Designing a minibinder against an anti-sigma factor antagonist

The target is an anti-sigma factor antagonist from Pseudomonadota, possibly a single domain of the protein.

Target sequence: MRVAKEVRDDRTVLSIQEDRIDAHNSGELKDVVLKTLEGGAQNVVIDLARVQFIDSSGLGALLSGYKNASLRSSGFALAGLQPRVRSMFELTRLHRVFDIYPSLQLALSA

Starting 70-residue binder: SPSSAAEEARRARIIRRLREAKRKASPKNAPYYDVLIRIAEVNPKGAEELFEEAKNGKSGFPEKLRKALQ

Computed backbone of the complex, before any changes:
């Protein structure tokens, strides 16, 4: 999985460079997030601006990241959901689970 | 604590119900239950509400979710 990592102040940004998060790559996403948290990141931001599609495996990886961050009292946020992905989050009420920002820039301003 | 054990039992019951519904679902609708099961792992009440909405024929709910998963 192609991921760009950037540390900005107390935030670690993981920018997903894939069009899709599905069963083929969701395990890698889960591992990258877990390793980032194990490395001591206090706030993780997942930048999804390039991601066009997420299936149930991809959602499972994001929920695992949320859970692991919560266990460490670390922040966990999503940024830049494309409209179809955002609609799925709203239909499934995942927008009540995650801290979600319209853009990476807004997530970093919070 | 008894409260924690009750919450785990509720989660298990809801997930069991969703798996049973998935087993009976058409291939077209099965992926929607996979999403509900993932939600139930962190928010059992929310997953149950969505499941009940689908059972009660709420306007277009399973279809809207199915389209979002495509």
């Amino acid at each position: 999985m192609r991921v760009a990592k950037e540390v900005r102040d107390d935030r670690t940004v993981l920018s997903i460079q894939e069009d899709r998060i599905d069963a083929h790559n969701s395990g890698e996403l889960k591992d990258v997030v877990l390793k980032t948290l194990e490395g001591g990141a206090q706030n993780v931001v997942i930048d999804l601006a390039r991601v066009q599609f997420i299936d149930s495996s991809g959602l499972g990886a994001l929920l695992s990241g949320y859970k692991n961050a919560s266990l460490r009292s670390s922040g966990f946020a999503l940024a830049g959901l494309q409209p179809r992905v955002r609609s799925m989050f709203e239909l499934t009420r995942l927008h009540r689970v995650f801290d979600i920002y319209p853009s990476l820039q807004l997530a970093l301003s919070a | 604590s008894p409260s924690s054990a009750a919450e785990e039992a509720r989660r298990a019951r809801i997930i069991r119900r969703l798996r049973e519904a998935k087993r009976k679902a058409s291939p077209k609708n099965a992926p929607y239950y996979d999403v509900l099961i993932r939600i139930a792992e962190v928010n059992p009440k929310g997953a149950e509400e969505l499941f009940e909405e689908a059972k009660n024929g709420k306007s277009g709910f399973p279809e809207k979710l199915r389209k979002a998963l495509q």

The target site comprises helical stretches within S56–K67 and R84–V97, together with loop residues F53, I54, D55 and R93. All structures and binding outcomes are computed, not measured in the laboratory. Each design is compared with the baseline, the best design up to that point, beginning with the starting binder, which has no reliably predicted binding mode.

1. D34L in binder helix 2 and G46W in helix 3 replace residues with no assignable contacts. In this variant, predicted binding is weaker than in the baseline. The placement remains uncertain, so contacts cannot explain the loss. Both changes are dropped.

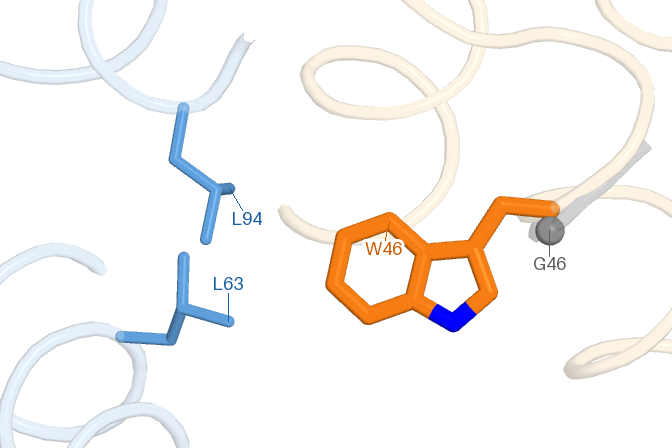
G46W near target L63 and L94, with the old binder superposed on the new pose (old side chain gray, new orange, target residues blue). Dashes in these pictures mark polar contacts in a single prediction; the text goes by what most predictions agree on, which may be fewer bonds.

2. E53A removes an acidic helix 3 side chain with no established partner. Relative to the baseline, it seems to leave predicted complex formation unaffected and is not kept. With neither complex defined, this says little about the position.

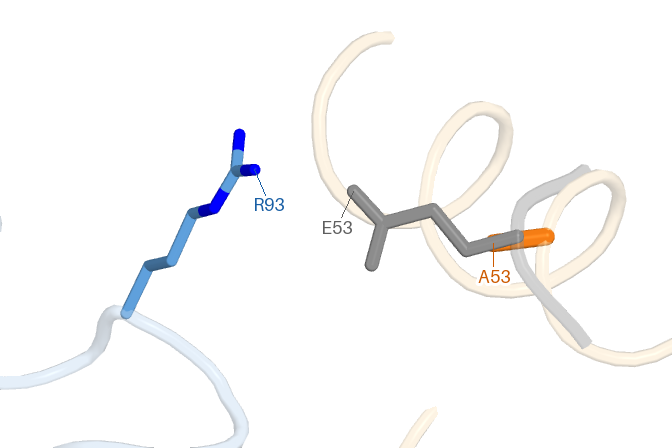
E53A beside target R93.

3. R38E reverses a charge in helix 2, and G46L adds a side chain in helix 3, both at positions without known contacts. The computed verdict is essentially unchanged binding. E38 now rests against target L63 and L46 against target R96, but this brings no advantage, and the baseline stands.

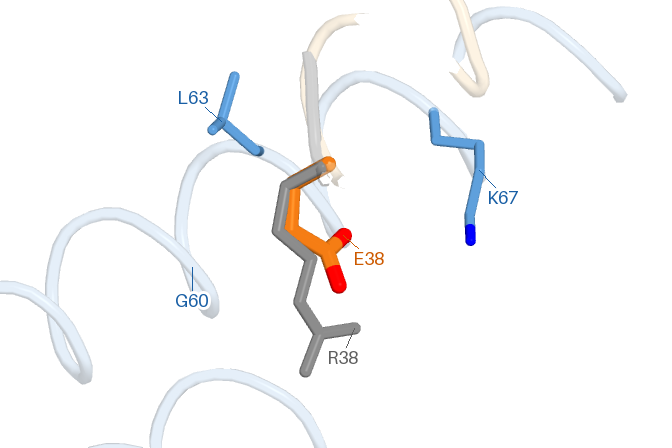
R38E near target G60, L63 and K67, with the old binder superposed on the new pose.

4. V42L enlarges a helix 2 residue and L69N makes a helix 4 residue polar; neither has a defined partner. Together they weaken the predicted interaction and are discarded. No dependable complex emerges to show why.

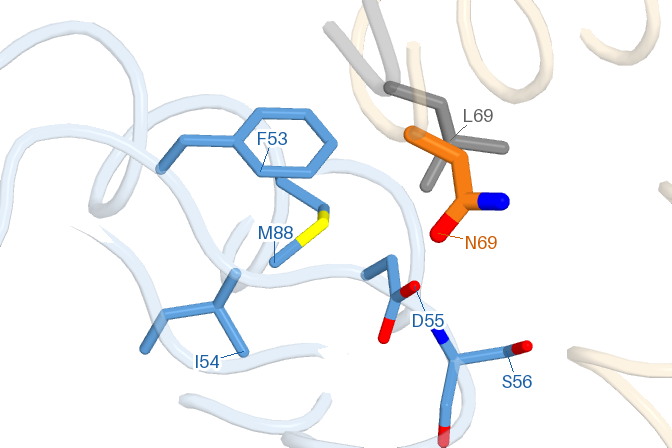
L69N near target F53, D55, S56 and M88.

5. E53Y and Q70Y put tyrosines in helix 3 and at the C-terminus, where contacts are unresolved. Placed in the baseline, they shift predicted binding unfavorably and are dropped. The binder still lacks a clear orientation, leaving the cause open.

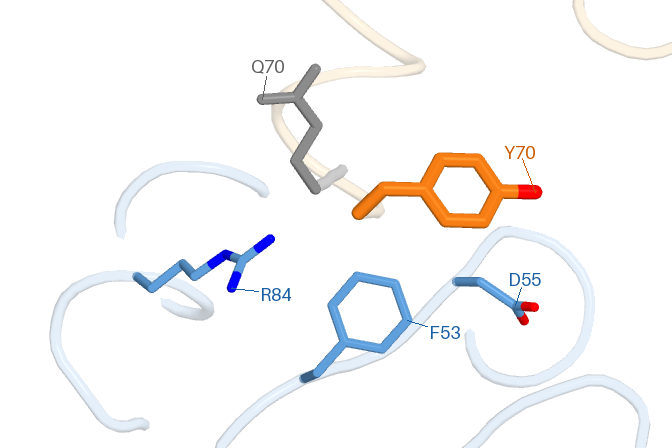
Q70Y near target F53, D55 and R84.

6. F61G in a loop and L69D in helix 4 remove hydrophobic side chains whose partners are unknown. The computed call is worse, and neither is kept. Lost nonpolar surface could be responsible, but no trustworthy structure supports this.

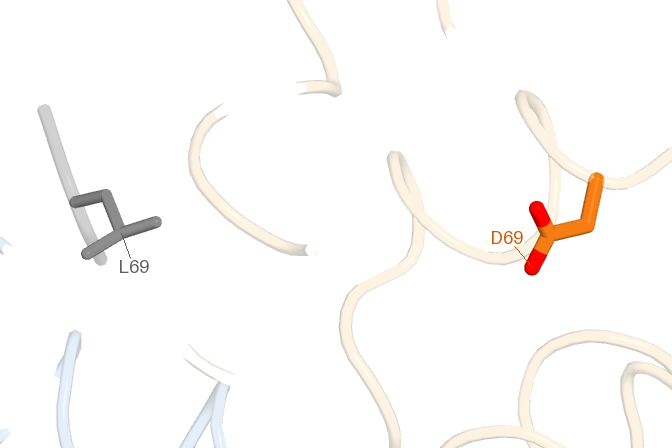
L69D, with the old binder superposed on the new pose and no target residue close enough to draw.

7. N43H alters the loop after helix 2, and K67D reverses a charge in helix 4, again without established contacts. In this variant, predicted binding is stronger, and it becomes the baseline. The complex is now defined: H43 lies against target V97, and D67 grazes target R84. The ring may supply packing and the acid may suit the nearby arginine, but their contributions cannot be separated.

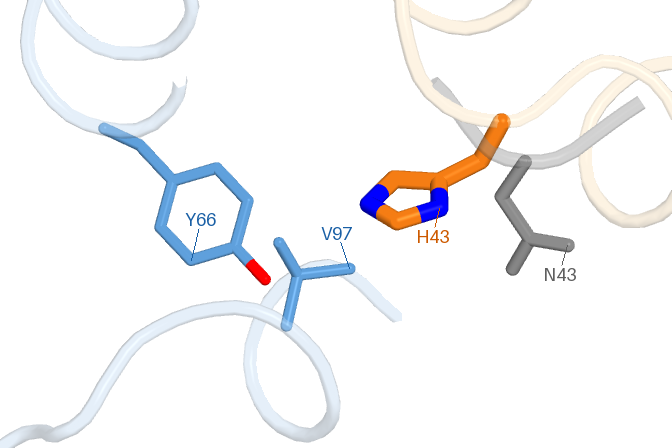
N43H beside target Y66 and V97.

8. F61Y adds a hydroxyl to the loop residue resting on target L91. Relative to the baseline, modelled complex formation seems unaffected, and F61 stays. Y61 forms a hydrogen bond to the L91 backbone, which may only repay the cost of taking the hydroxyl out of water.

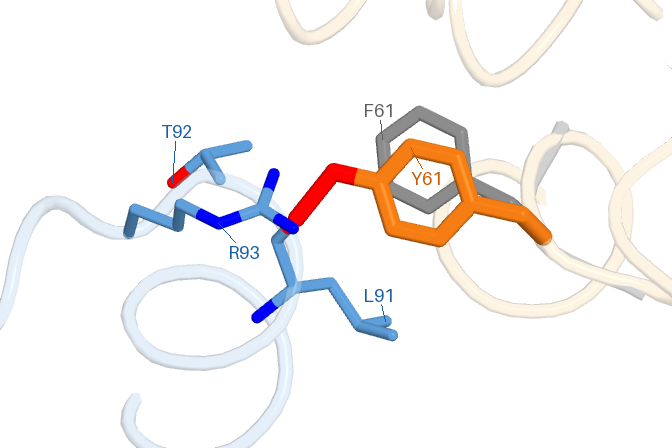
F61Y beside target L91, T92 and R93.

9. L50Q replaces the helix 3 leucine that contacts target T92 and R93. The predicted verdict is sharply reduced binding, and the change is rejected. The binder loses its defined placement, suggesting that the threonine methyl and the arginine's aliphatic stem need a nonpolar partner.

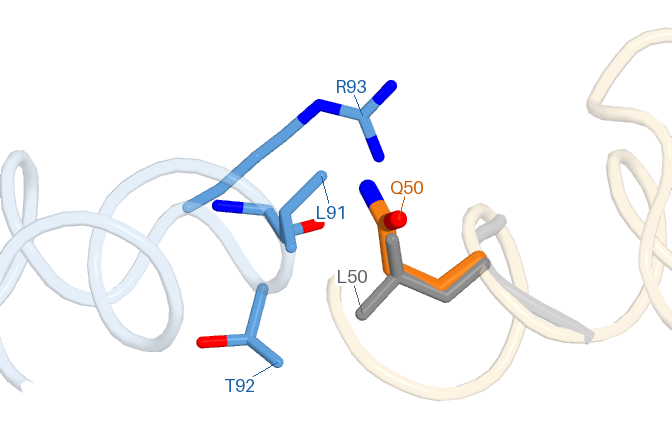
L50Q near target L91, T92 and R93, with the variant superposed on the earlier pose.

10. L50F and F61Y alter the residues touching target T92 and R93, and L91, respectively. The pair weakens the predicted interaction and is dropped. The complex becomes uncertain. Since F61Y alone is neutral, L50F is the likely cause, perhaps because a rigid ring fits poorly where leucine sits.

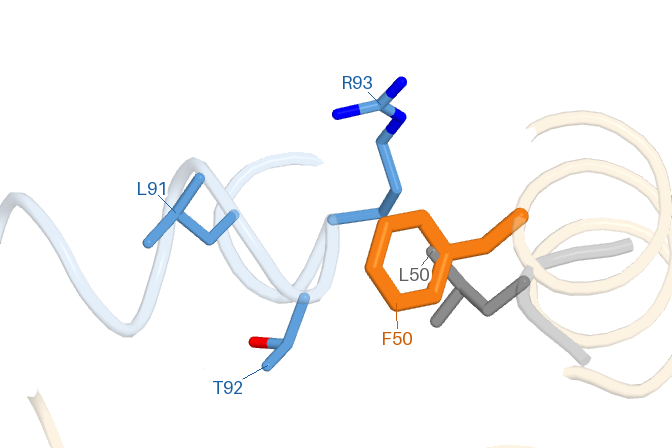
L50F beside target L91, T92 and R93.

11. E53V replaces the glutamate that now forms a salt bridge with target R93. Placed in the baseline, it shifts predicted binding very unfavorably and is rejected. No reliable arrangement remains. Valine is short, nonpolar and poor in helices, so it may remove a polar contact that this baseline relies on.

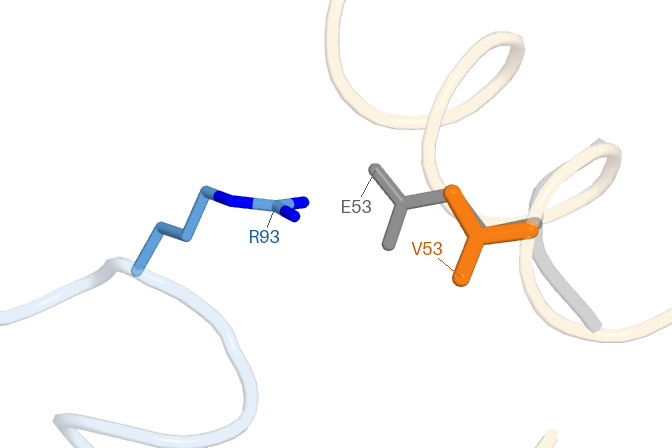
E53V near target R93, with the variant superposed on the earlier pose.

12. E53D shortens the same partner of target R93 while keeping its charge. The computed call is worse, so E53 stays. The placement is again unresolved. Negative charge alone appears insufficient, and reach may matter.

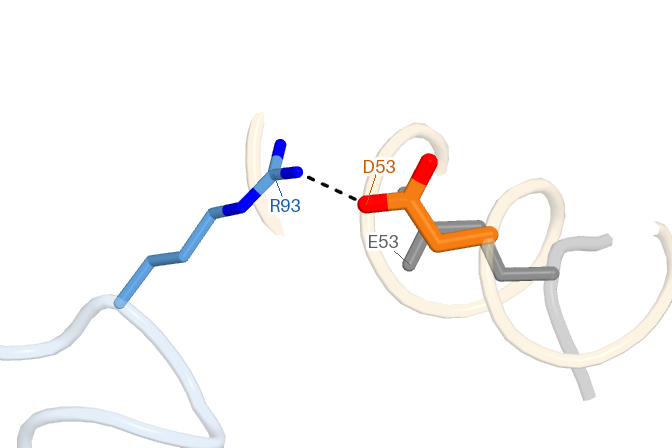
E53D beside target R93.

13. A68L enlarges a helix 4 residue whose backbone hydrogen-bonds to target R84. In this variant, predicted binding is much stronger, and it becomes the baseline. L68 keeps that bond and adds contacts with target S87 and M88. It probably covers nonpolar surface that alanine cannot reach.

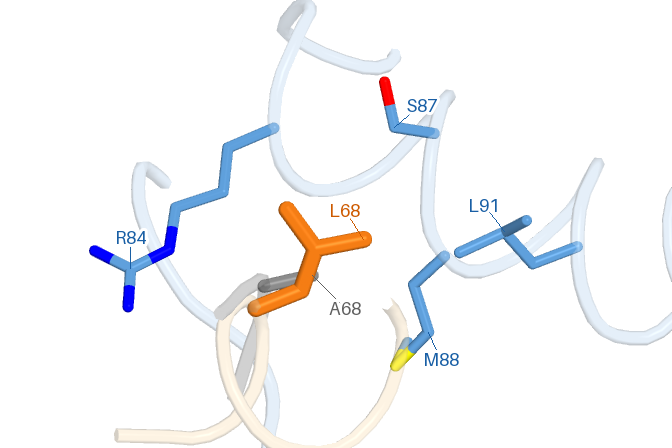
A68L beside target R84, S87, M88 and L91.

14. L50N puts a small amide in place of the leucine against target T92. Relative to the baseline, it seems to strongly disfavor predicted complex formation and is rejected. N50 touches T92 and R93 and hydrogen-bonds to the T92 backbone, while binder V35 and L69 gain contacts with target T92 and M88. These additions apparently cannot replace leucine's hydrophobic fit, consistent with L50Q.

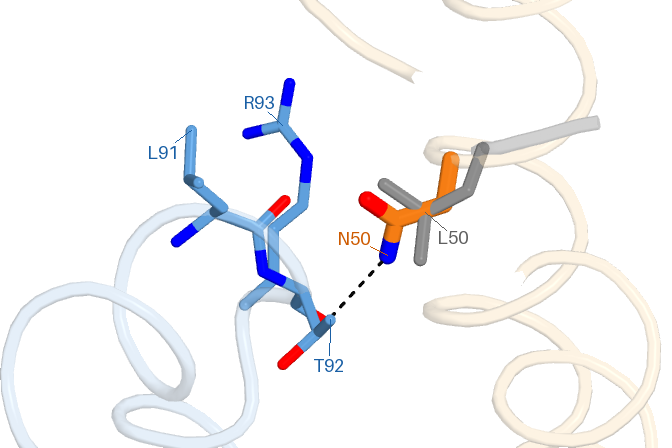
L50N beside target L91, T92 and R93.

15. G46L fills a helix 3 position with no persistent contact, and F61H replaces the ring on target L91. The predicted verdict is improved binding, and both changes are carried forward. L46 leans on target R93, H61 stays on L91, and binder R11 approaches the like-charged target K67. Leucine may add packing and steady the helix; its lack of benefit in design 3 could reflect the different placement there.

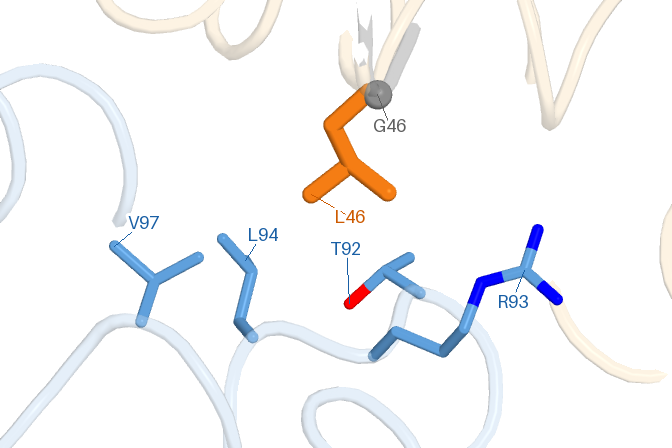
G46L beside target T92, R93, L94 and V97.

16. H61F restores phenylalanine at the contact with target L91. It leaves the predicted interaction about the same, so H61 stays. F61 also rests on L91, suggesting that either ring serves and that G46L accounts for the preceding gain.

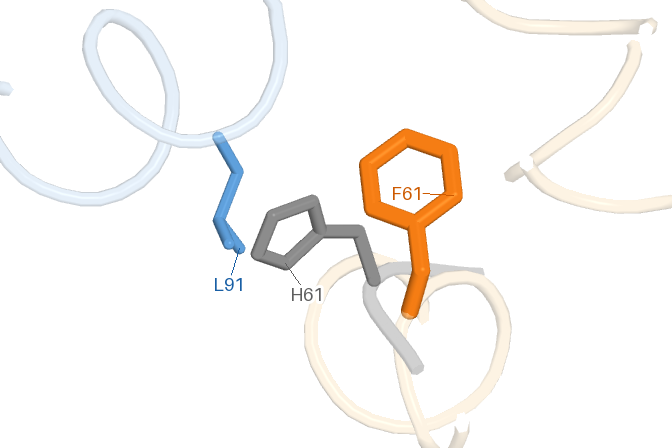
H61F beside target L91.

17. R38E replaces a helix 2 arginine that touches target S56 and G60 and hydrogen-bonds to the S56 backbone. Placed in the baseline, it leaves predicted binding roughly where it was and is not kept. E38 retains the packing without the hydrogen bond, so the side chain's stem probably matters more than its charge.

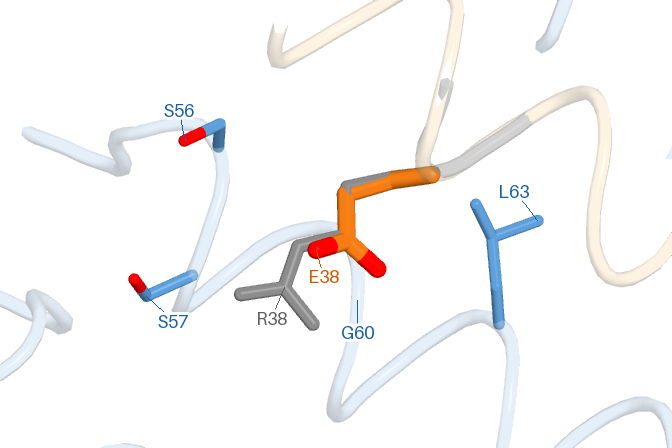
R38E beside target S56, S57, G60 and L63.

18. V35A trims a helix 2 residue lying against target S56, and K58E reverses a loop charge with no lasting target contact. The computed call is better, and both enter the baseline. A35 only brushes S56 and L59, and E58 still has no partner. Binder I39 gains target L59, D67 forms a backbone hydrogen bond with target R84, and R38 loses its bond to S56. The smaller residue may let helix 2 settle, but neither change is tested alone.

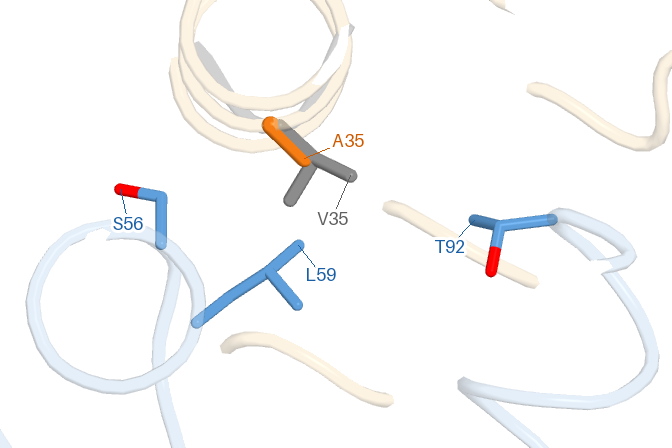
V35A beside target S56, L59 and T92.

19. E53R reverses the charge paired with target R93, and H61F swaps the ring on target L91. In this variant, predicted binding is about as strong as in the baseline, which is retained. R53 sits near the like-charged R93 but hydrogen-bonds to the L91 backbone, while F61 and binder L65 contact L91. The salt bridge therefore seems dispensable in this more developed interface, perhaps because another long polar side chain can find a substitute partner.

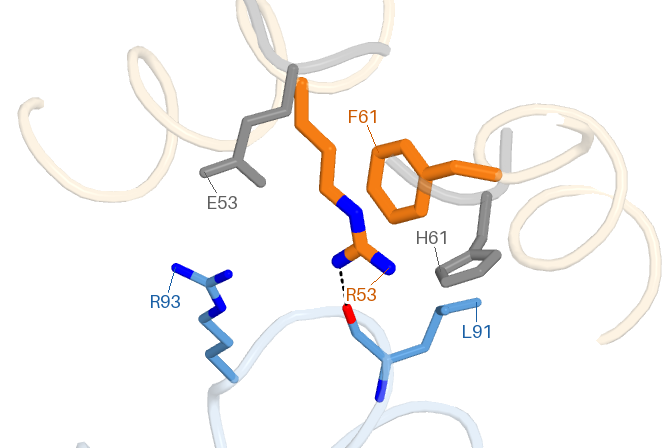
E53R and H61F beside target L91 and R93.

The best design overall is design 18, carrying V35A, N43H, G46L, K58E, F61H, K67D and A68L. Its interface is modelled with confidence, and its predicted binding is far better than that of the starting binder.

Final sequence: SPSSAAEEARRARIIRRLREAKRKASPKNAPYYDALIRIAEVHPKLAEELFEEAKNGESGHPEKLRDLLQ

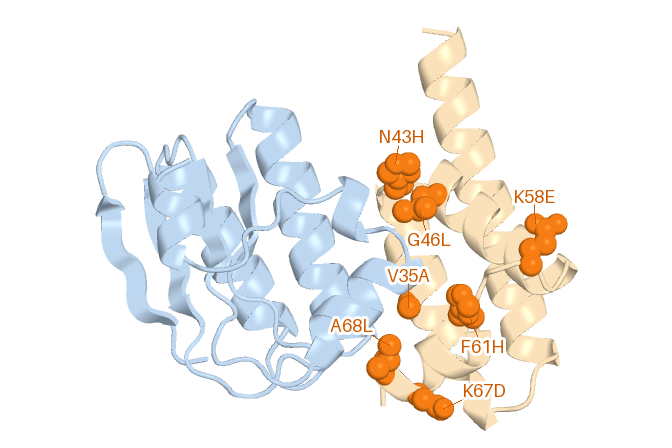
The final complex, with the target pale blue, the binder pale orange and side chains that differ from the start as orange spheres.

The predictions favor nonpolar coverage of the target surface from S87 to R93, chiefly by binder leucines: L68 on S87, M88 and L91, L50 on T92, and L46 on R93. Binder I39 extends this coverage to target L59, T92 and L94, V42 to L63, Y66 and K67, and H43 to V97. At the binder's C-terminus, D67, L68 and Q70 make backbone hydrogen bonds with target R84.

Binder position 53 appears to suit a long polar side chain, either glutamate or, in the later interface, arginine. Position 61 accepts phenylalanine, tyrosine or histidine beside target L91, and position 38 tolerates either charge. The predictions argue against amides and probably phenylalanine at 50, valine or aspartate at 53, and giving up a well-fitted hydrophobic contact for an extra hydrogen bond.